The surface that this minibinder covers on the VRR-NUC domain-containing protein of Rhodothalassium salexigens DSM 2132 is largely nonpolar. It is built from beta strands bearing leucine, valine and tryptophan, with loops and one side of a helix at its borders. The binder, a helical protein of 87 residues, lays its second and third helices across it.

The target sequence is: MTQRMTAAAFRTRFAAGQGGRRAGRGYTDREGPVHRAIMDYLRGLDAATGGDLLALHVPNGGHMNARYGAAVKAKGAMAGAPDILVLWAAPAGAAGVGWIEVKADRGRLSDSQRRFARRMEHLGVPLAVCRSVADAEAALTDWGVVTAPGEGGEPCAR

The starting binder is: RAFIFTKDKMEEILDALKELKKAIISAKSSSSKDEDFFDDLFETLLEALFAISIIFAALRKNGGPSKDDLKDLMKALKEVFDLMFAQ

Structure prediction before any mutation:
Amino acid sequence: MTQRMTAAAFRTRFAAGQGGRRAGRGYTDREGPVHRAIMDYLRGLDAATGGDLLALHVPNGGHMNARYGAAVKAKGAMAGAPDILVLWAAPAGAAGVGWIEVKADRGRLSDSQRRFARRMEHLGVPLAVCRSVADAEAALTDWGVVTAPGEGGEPCAR
Amino acid sequence: RAFIFTKDKMEEILDALKELKKAIISAKSSSSKDEDFFDDLFETLLEALFAISIIFAALRKNGGPSKDDLKDLMKALKEVFDLMFAQ
């Protein structure tokens, strides 16, 4: 007889998502707020441009799907891949793709992350390490996804 | 030739994403619990993301992808990701 496994499992998973996972999240929480702020910025650009940009978070913990994602990221062609993939089709610039690795501290790229980054460099695919929304905006500006603010041009020559 | 190959590869990825979307929908509706099946779906998706990086690098050298083709690809990726991760 199923001991209400389904209902109990559902409640446990929901409660763990709210409370029981905090003890296990201490390490990732240092990057979590930065990652969320960057994703919110990117999603805001997506909305403001009407779909000229797509930001995809590659999952790496917390859920059953995230466990699968982490295992796949540890193997094969995606070993060392960053947390965020950005695709864009900006009206003024060329379409492209770029990777964003989120770091909350002075953490360095792991060996596998360095190998992935070197592979992307050989392919001409940009990859930026971002510790803030400002870093992400600078990366997107450098990639030509967004234009720098009008600070370079003064409005005043008449 | 190499630039035609890159265009054909983009279409292959788009088709694979559409099939991946169908597979995810079917797996969720069946209540089936085969972990190996979902592992295969995740691996397929991540390989597609890597292939996209390679194809875009190649397309950049040949004048870049069509904006419409890229938007189709972006929409397909978003749909797959929403089905797998965001609900």

Every structure and every effect on binding described here comes from a computer prediction, and none has been measured. Each trial modifies the baseline, meaning the best design so far, and is judged against it.

The first trial changes Ser53 to Asp in the binder's second helix, where the serine hydrogen-bonds to target Trp99 and lies against Val125. The variant ranks far worse, and the starting design remains the baseline. No reliable binding arrangement emerges. The likely cause is that a carboxylate must shed its water to enter these hydrophobic surroundings and gains little in return.

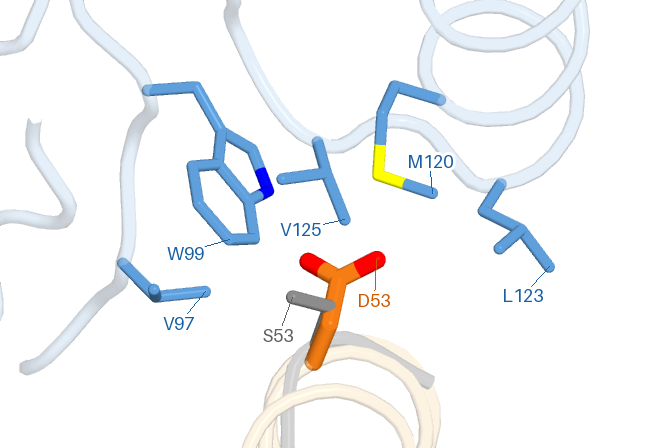
Ser53 to Asp near target Trp99, Met120 and Val125, with the old side chain in gray, the new one in orange and target residues in blue. Here and below, any dashes link polar atoms that lie close in one sampled model; the description keeps to bonds found in a majority of the models.

Next comes Phe42 to Asn, earlier in the same helix, where the ring only grazes target Gly69 and Val72. This design ranks better and becomes the baseline. The binder shifts, bringing Asn42 and Leu46 against target Pro59, Leu49 against Val58 and Ile52 against Leu87, while some other contacts lapse. Removing a bulky, little-used ring may let the helix settle more favorably.

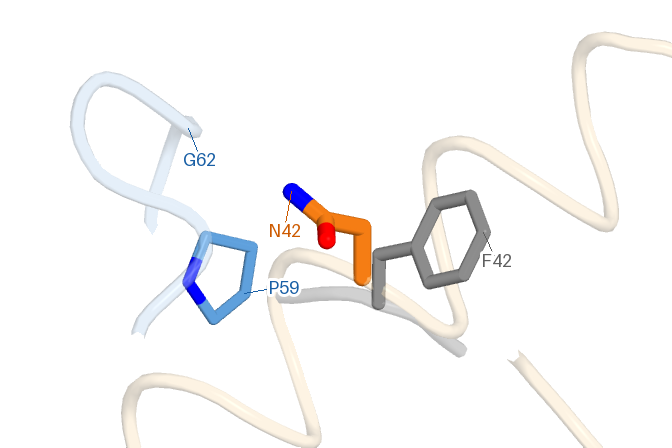
Phe42 to Asn beside target Pro59 and Gly62.

One helical turn along, Leu46 rests on target Pro59 and Met78, and the trial changes Leu46 to Phe. It underperforms in silico and is dropped. The ring keeps both partners and adds target Val58 and Val72, but the binder moves, and its Asn42 and Leu49 lose contacts. The larger side chain seems to gain at its neighbors' expense.

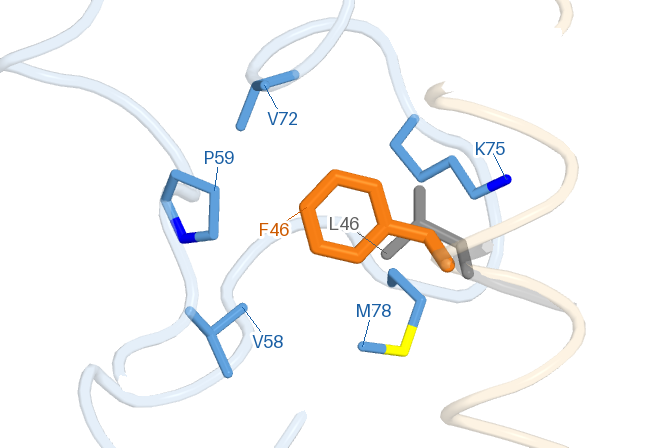
Leu46 to Phe among target Val58, Pro59, Val72 and Met78.

Lys61 to Arg alters a residue late in the second helix that just brushes target His122 and Leu123. The ranking is essentially unchanged, so lysine stays. Arginine finds no lasting partner, as might be expected when one flexible positive side chain replaces another at the rim.

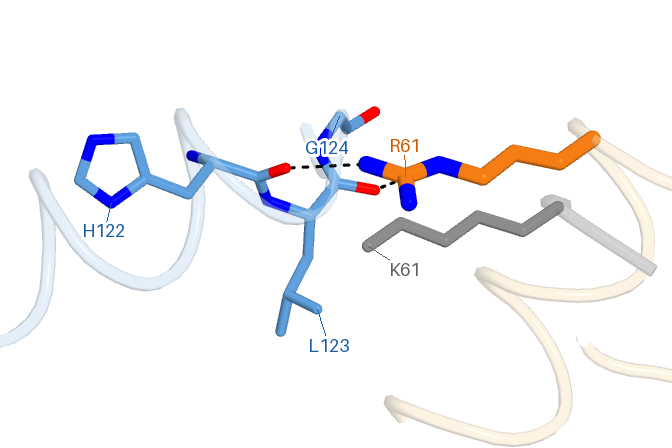
Lys61 to Arg near target His122, Leu123 and Gly124.

Glu43 to Asp shortens a second-helix side chain that has no persistent contact with the target. The variant ranks level with the baseline and is not adopted. Although the binder shifts, the aspartate only skims target Val72, and with the charge conserved, little appears to be at stake.

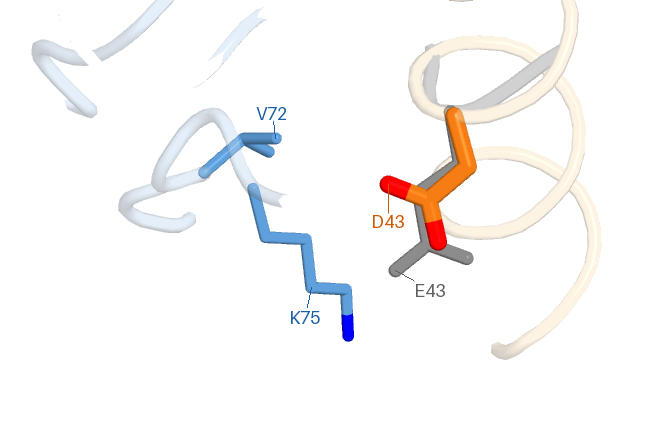
Glu43 to Asp near target Val72 and Lys75.

In the binder's third helix, Met74 to Glu is paired with Leu77 to His. The methionine nestles among target Leu53, Leu54, Leu87 and Trp88, and the leucine meets Leu54 and Leu56. Together they rank far worse and are discarded. The prediction no longer places the binder with any certainty. Charged and polar groups probably suit these oily strands poorly, though the trial cannot divide the blame between them.

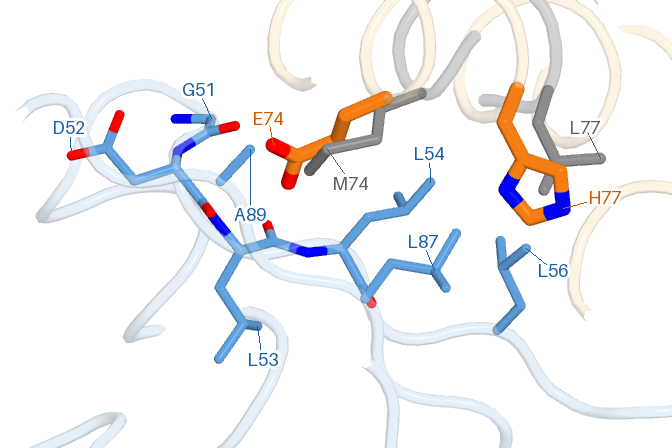
Met74 to Glu and Leu77 to His by target Leu53, Leu54, Leu56 and Leu87.

Ala16 to Gly falls in the first helix, at a position with no regular target partner. It performs about as well as the baseline, which is retained. Glycine is likewise out of contact, and binder Ser53 loses its touch on target Trp99. Glycine generally weakens helices, but no such cost is evident in this ranking.

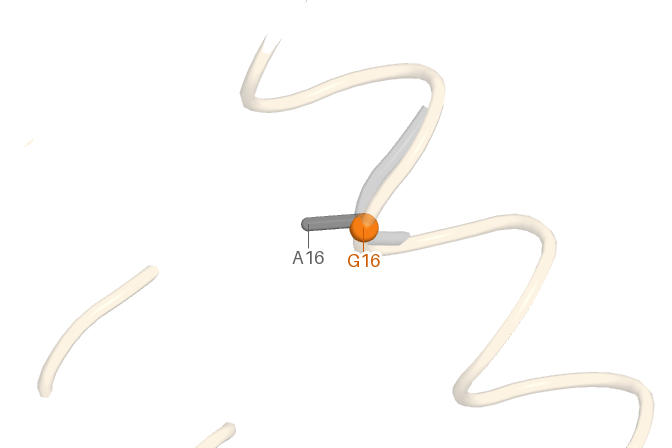
Ala16 to Gly, with no target residue close enough to be drawn.

Two second-helix substitutions then arrive together, Leu49 to Ile and Arg60 to Ser. The leucine contacts target Val58 and Leu85, while the arginine makes only glancing approaches to residues including Trp88, Gly124 and Trp143. The pair outperforms the baseline in silico, and both are carried forward. Ile49 meets target Met78, and Ser60 has no stable partner. The binder repositions, giving up some contacts while its Ser32, Phe38 and Met84 reach target Arg4, Met5 and Phe14, respectively. A reshaped hydrophobic side chain, the removal of a long charged one, or both could be responsible.

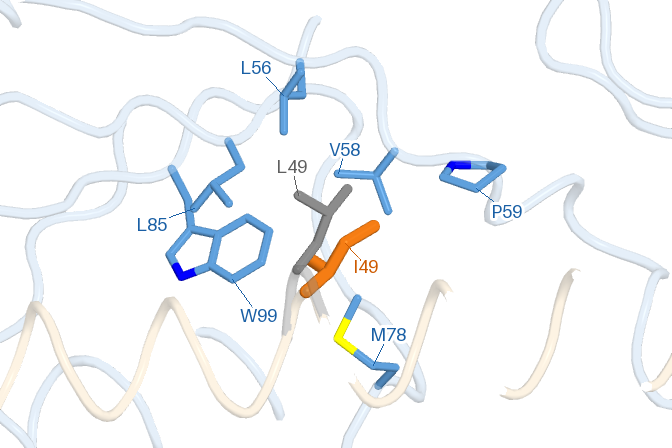
Leu49 to Ile among target Leu56, Val58, Met78 and Leu85.

Phe81 to Leu replaces a third-helix ring that spans target Leu56 and Pro59. The design ranks worse, and phenylalanine is kept. Leucine holds Leu56 but no longer reaches Pro59, and a new salt bridge from binder Lys78 to target Asp46 does not rescue it. Aromatic rings stack well on proline, so this site probably rewards a broad, flat side chain as well as hydrophobicity.

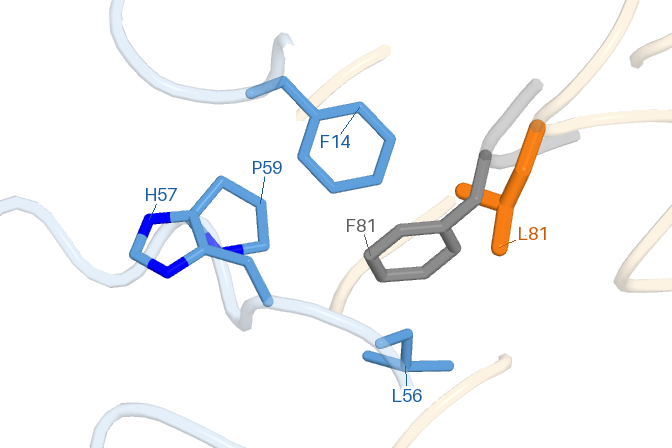
Phe81 to Leu beside target Leu56, His57 and Pro59.

Leu45 to Tyr enlarges a second-helix residue that is in only faint contact with target Pro59. This variant underperforms in silico and is set aside. Tyrosine lies against Pro59 and hydrogen-bonds to the backbone of target His57, but the binder shifts and its Phe81 leaves Pro59. The new ring may compete with the established one, so that even an added hydrogen bond brings no net benefit.

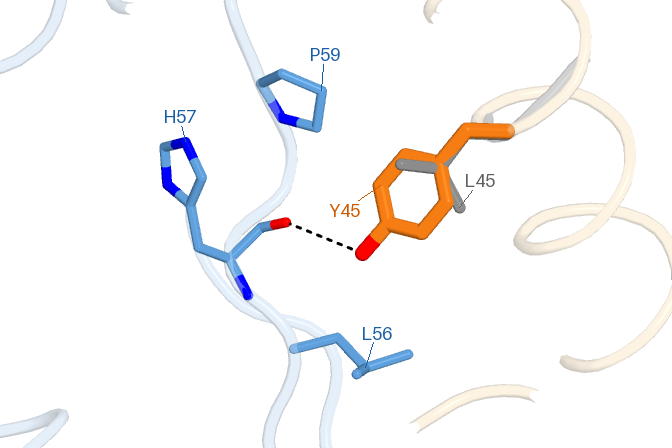
Leu45 to Tyr next to target Leu56, His57 and Pro59.

The binder's Ser53, now only loosely associated with target Leu85, Val97 and Trp99, is the site of Ser53 to Tyr. The result is a near tie, and serine remains. Tyrosine presses against those residues and Met120, while binder Leu46 loses target Pro59 and Met78, and Phe81 loses Pro59. Gains and losses may cancel. Taken with the aspartate result, this suggests that the site tolerates bulk much more readily than negative charge.

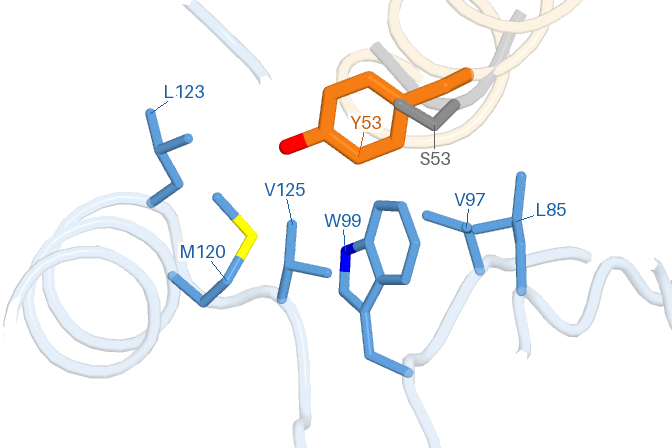
Ser53 to Tyr among target Leu85, Val97, Trp99 and Met120.

Lys28 to His is combined with Leu46 to Ile. The binder's lysine, in the first helix, scarcely reaches target Ala7, and the leucine sits on Pro59 and Met78. The combination ranks far worse, so neither is kept. His28 meets target Ala7, and Ile46 retains both partners and adds Val72. These contacts do not explain the drop, and neither substitution can be singled out.

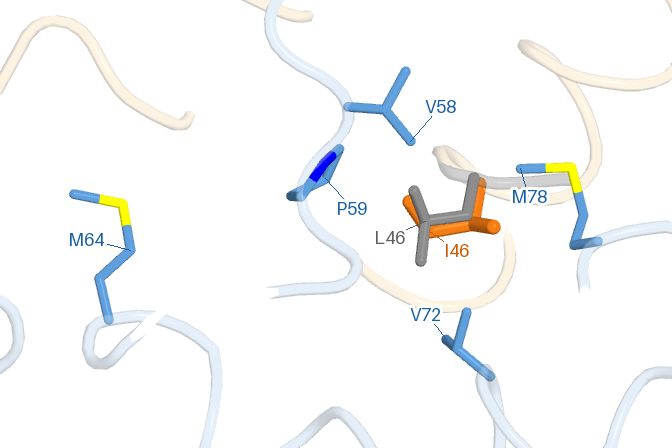
Leu46 to Ile among target Pro59, Val72 and Met78.

Phe85 to Tyr adds a hydroxyl near the end of the third helix, where the ring touches target Phe14 and Pro59. It ranks about the same, leaving the baseline in place. As the binder shifts, tyrosine keeps Pro59 and exchanges Phe14 for Met64. The ring seems to be the useful part, with the hydroxyl simply tolerated.

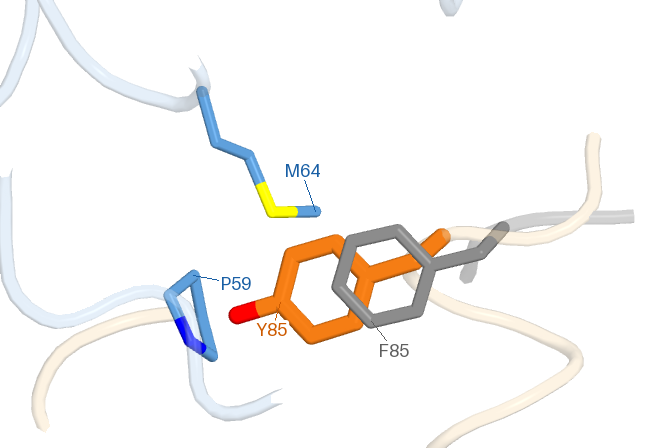
Phe85 to Tyr beside target Pro59 and Met64.

Met74 to Val changes, by itself, the binder residue lodged among target Leu53, Leu54, Leu87 and Trp88. The variant underperforms by a wide margin in silico and is rejected. It yields no dependable model of the complex. Valine is nonpolar but short, branched close to the backbone and less suited to a helix. Along with the earlier glutamate variant, this suggests a need for both reach and hydrophobicity.

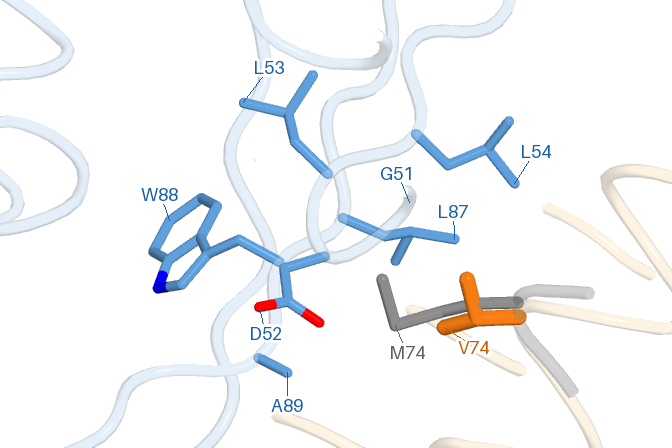
Met74 to Val by target Leu53, Leu54, Leu87 and Trp88.

Another third-helix trial joins Leu70 to Trp with Phe81 to Leu. Leu70 lightly touches target Ala89 and Ala95, and Phe81 covers Leu56 and Pro59. This design ranks far worse, and the baseline stands. The binder's placement becomes uncertain. Because Phe81 to Leu alone cost less, the tryptophan probably adds damage of its own, perhaps by crowding the target's strands, although it is not tested separately.

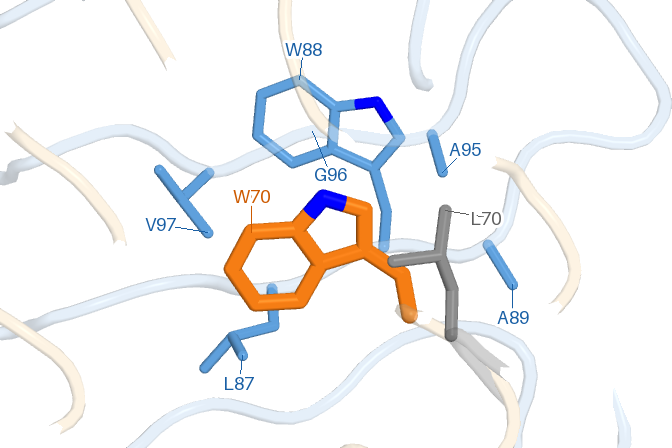
Leu70 to Trp near target Leu87, Trp88, Ala89 and Ala95.

Gly63 to Pro lies in the loop joining the binder's second and third helices, where glycine makes no sustained target contact. The variant ranks better and takes over as the baseline. Proline rests against target Gly93 and Ala94. The binder shifts, losing its contacts with target Arg4 and Met5 while its Phe50 gains Phe116, Ser53 gains Leu85 and Phe56 gains Trp88. Proline plausibly both stiffens the loop and offers a compact nonpolar face to these small target residues.

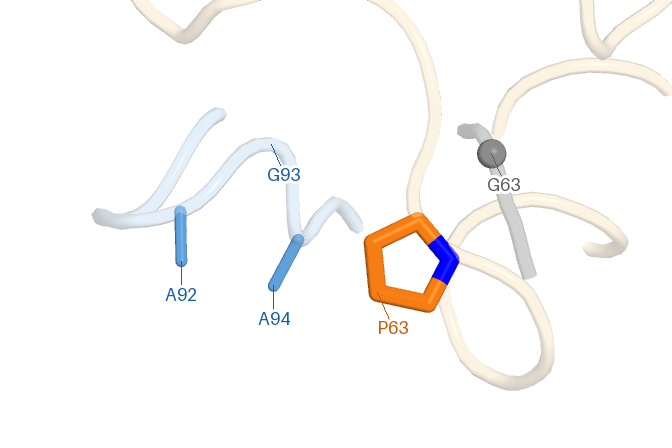
Gly63 to Pro beside target Ala92, Gly93 and Ala94.

That design is the best overall. It carries Phe42 to Asn, Leu49 to Ile, Arg60 to Ser and Gly63 to Pro, ranks far better than the start, and has an interface predicted with confidence.

Its sequence is: RAFIFTKDKMEEILDALKELKKAIISAKSSSSKDEDFFDDLNETLLEAIFAISIIFAALSKNPGPSKDDLKDLMKALKEVFDLMFAQ

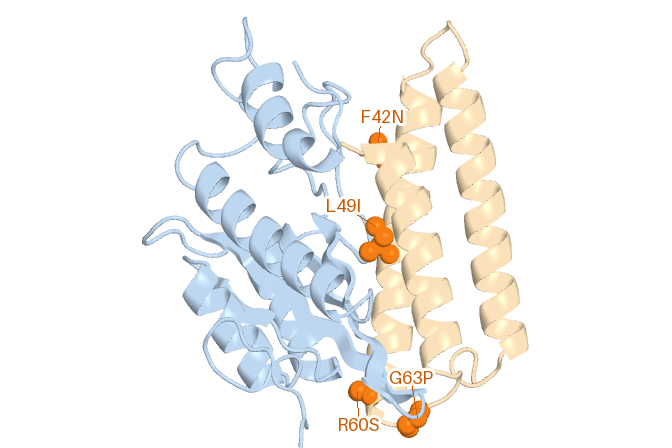
The final complex, with the target in pale blue, the binder in pale orange and the side chains that differ from the start as orange spheres.

The predictions favor a binder that covers this target's strands with well-fitted hydrophobic side chains. In the third helix, that means a long, flexible methionine at 74 against target Leu54, Leu87 and Trp88, leucine at 77 against Leu54 and Leu56, and aromatic rings at 81 and 85 by Pro59. In the second helix, Leu46 meets target Met78 and Ile49 meets Leu56, while the untested Phe50 and Phe56 spread over the regions around target Phe116 and Leu87. At the rim, the favored design has asparagine at 42, serine at 60 and proline at 63, with its Lys67 and Lys71 forming salt bridges to target Asp52.

The predictions disfavor negative charge at binder position 53, polar replacements at 74 and 77 together, shorter side chains at 74 or 81, and larger rings at 45, 46 and probably 70. An added contact appears to help only when the rest of the interface can still sit well.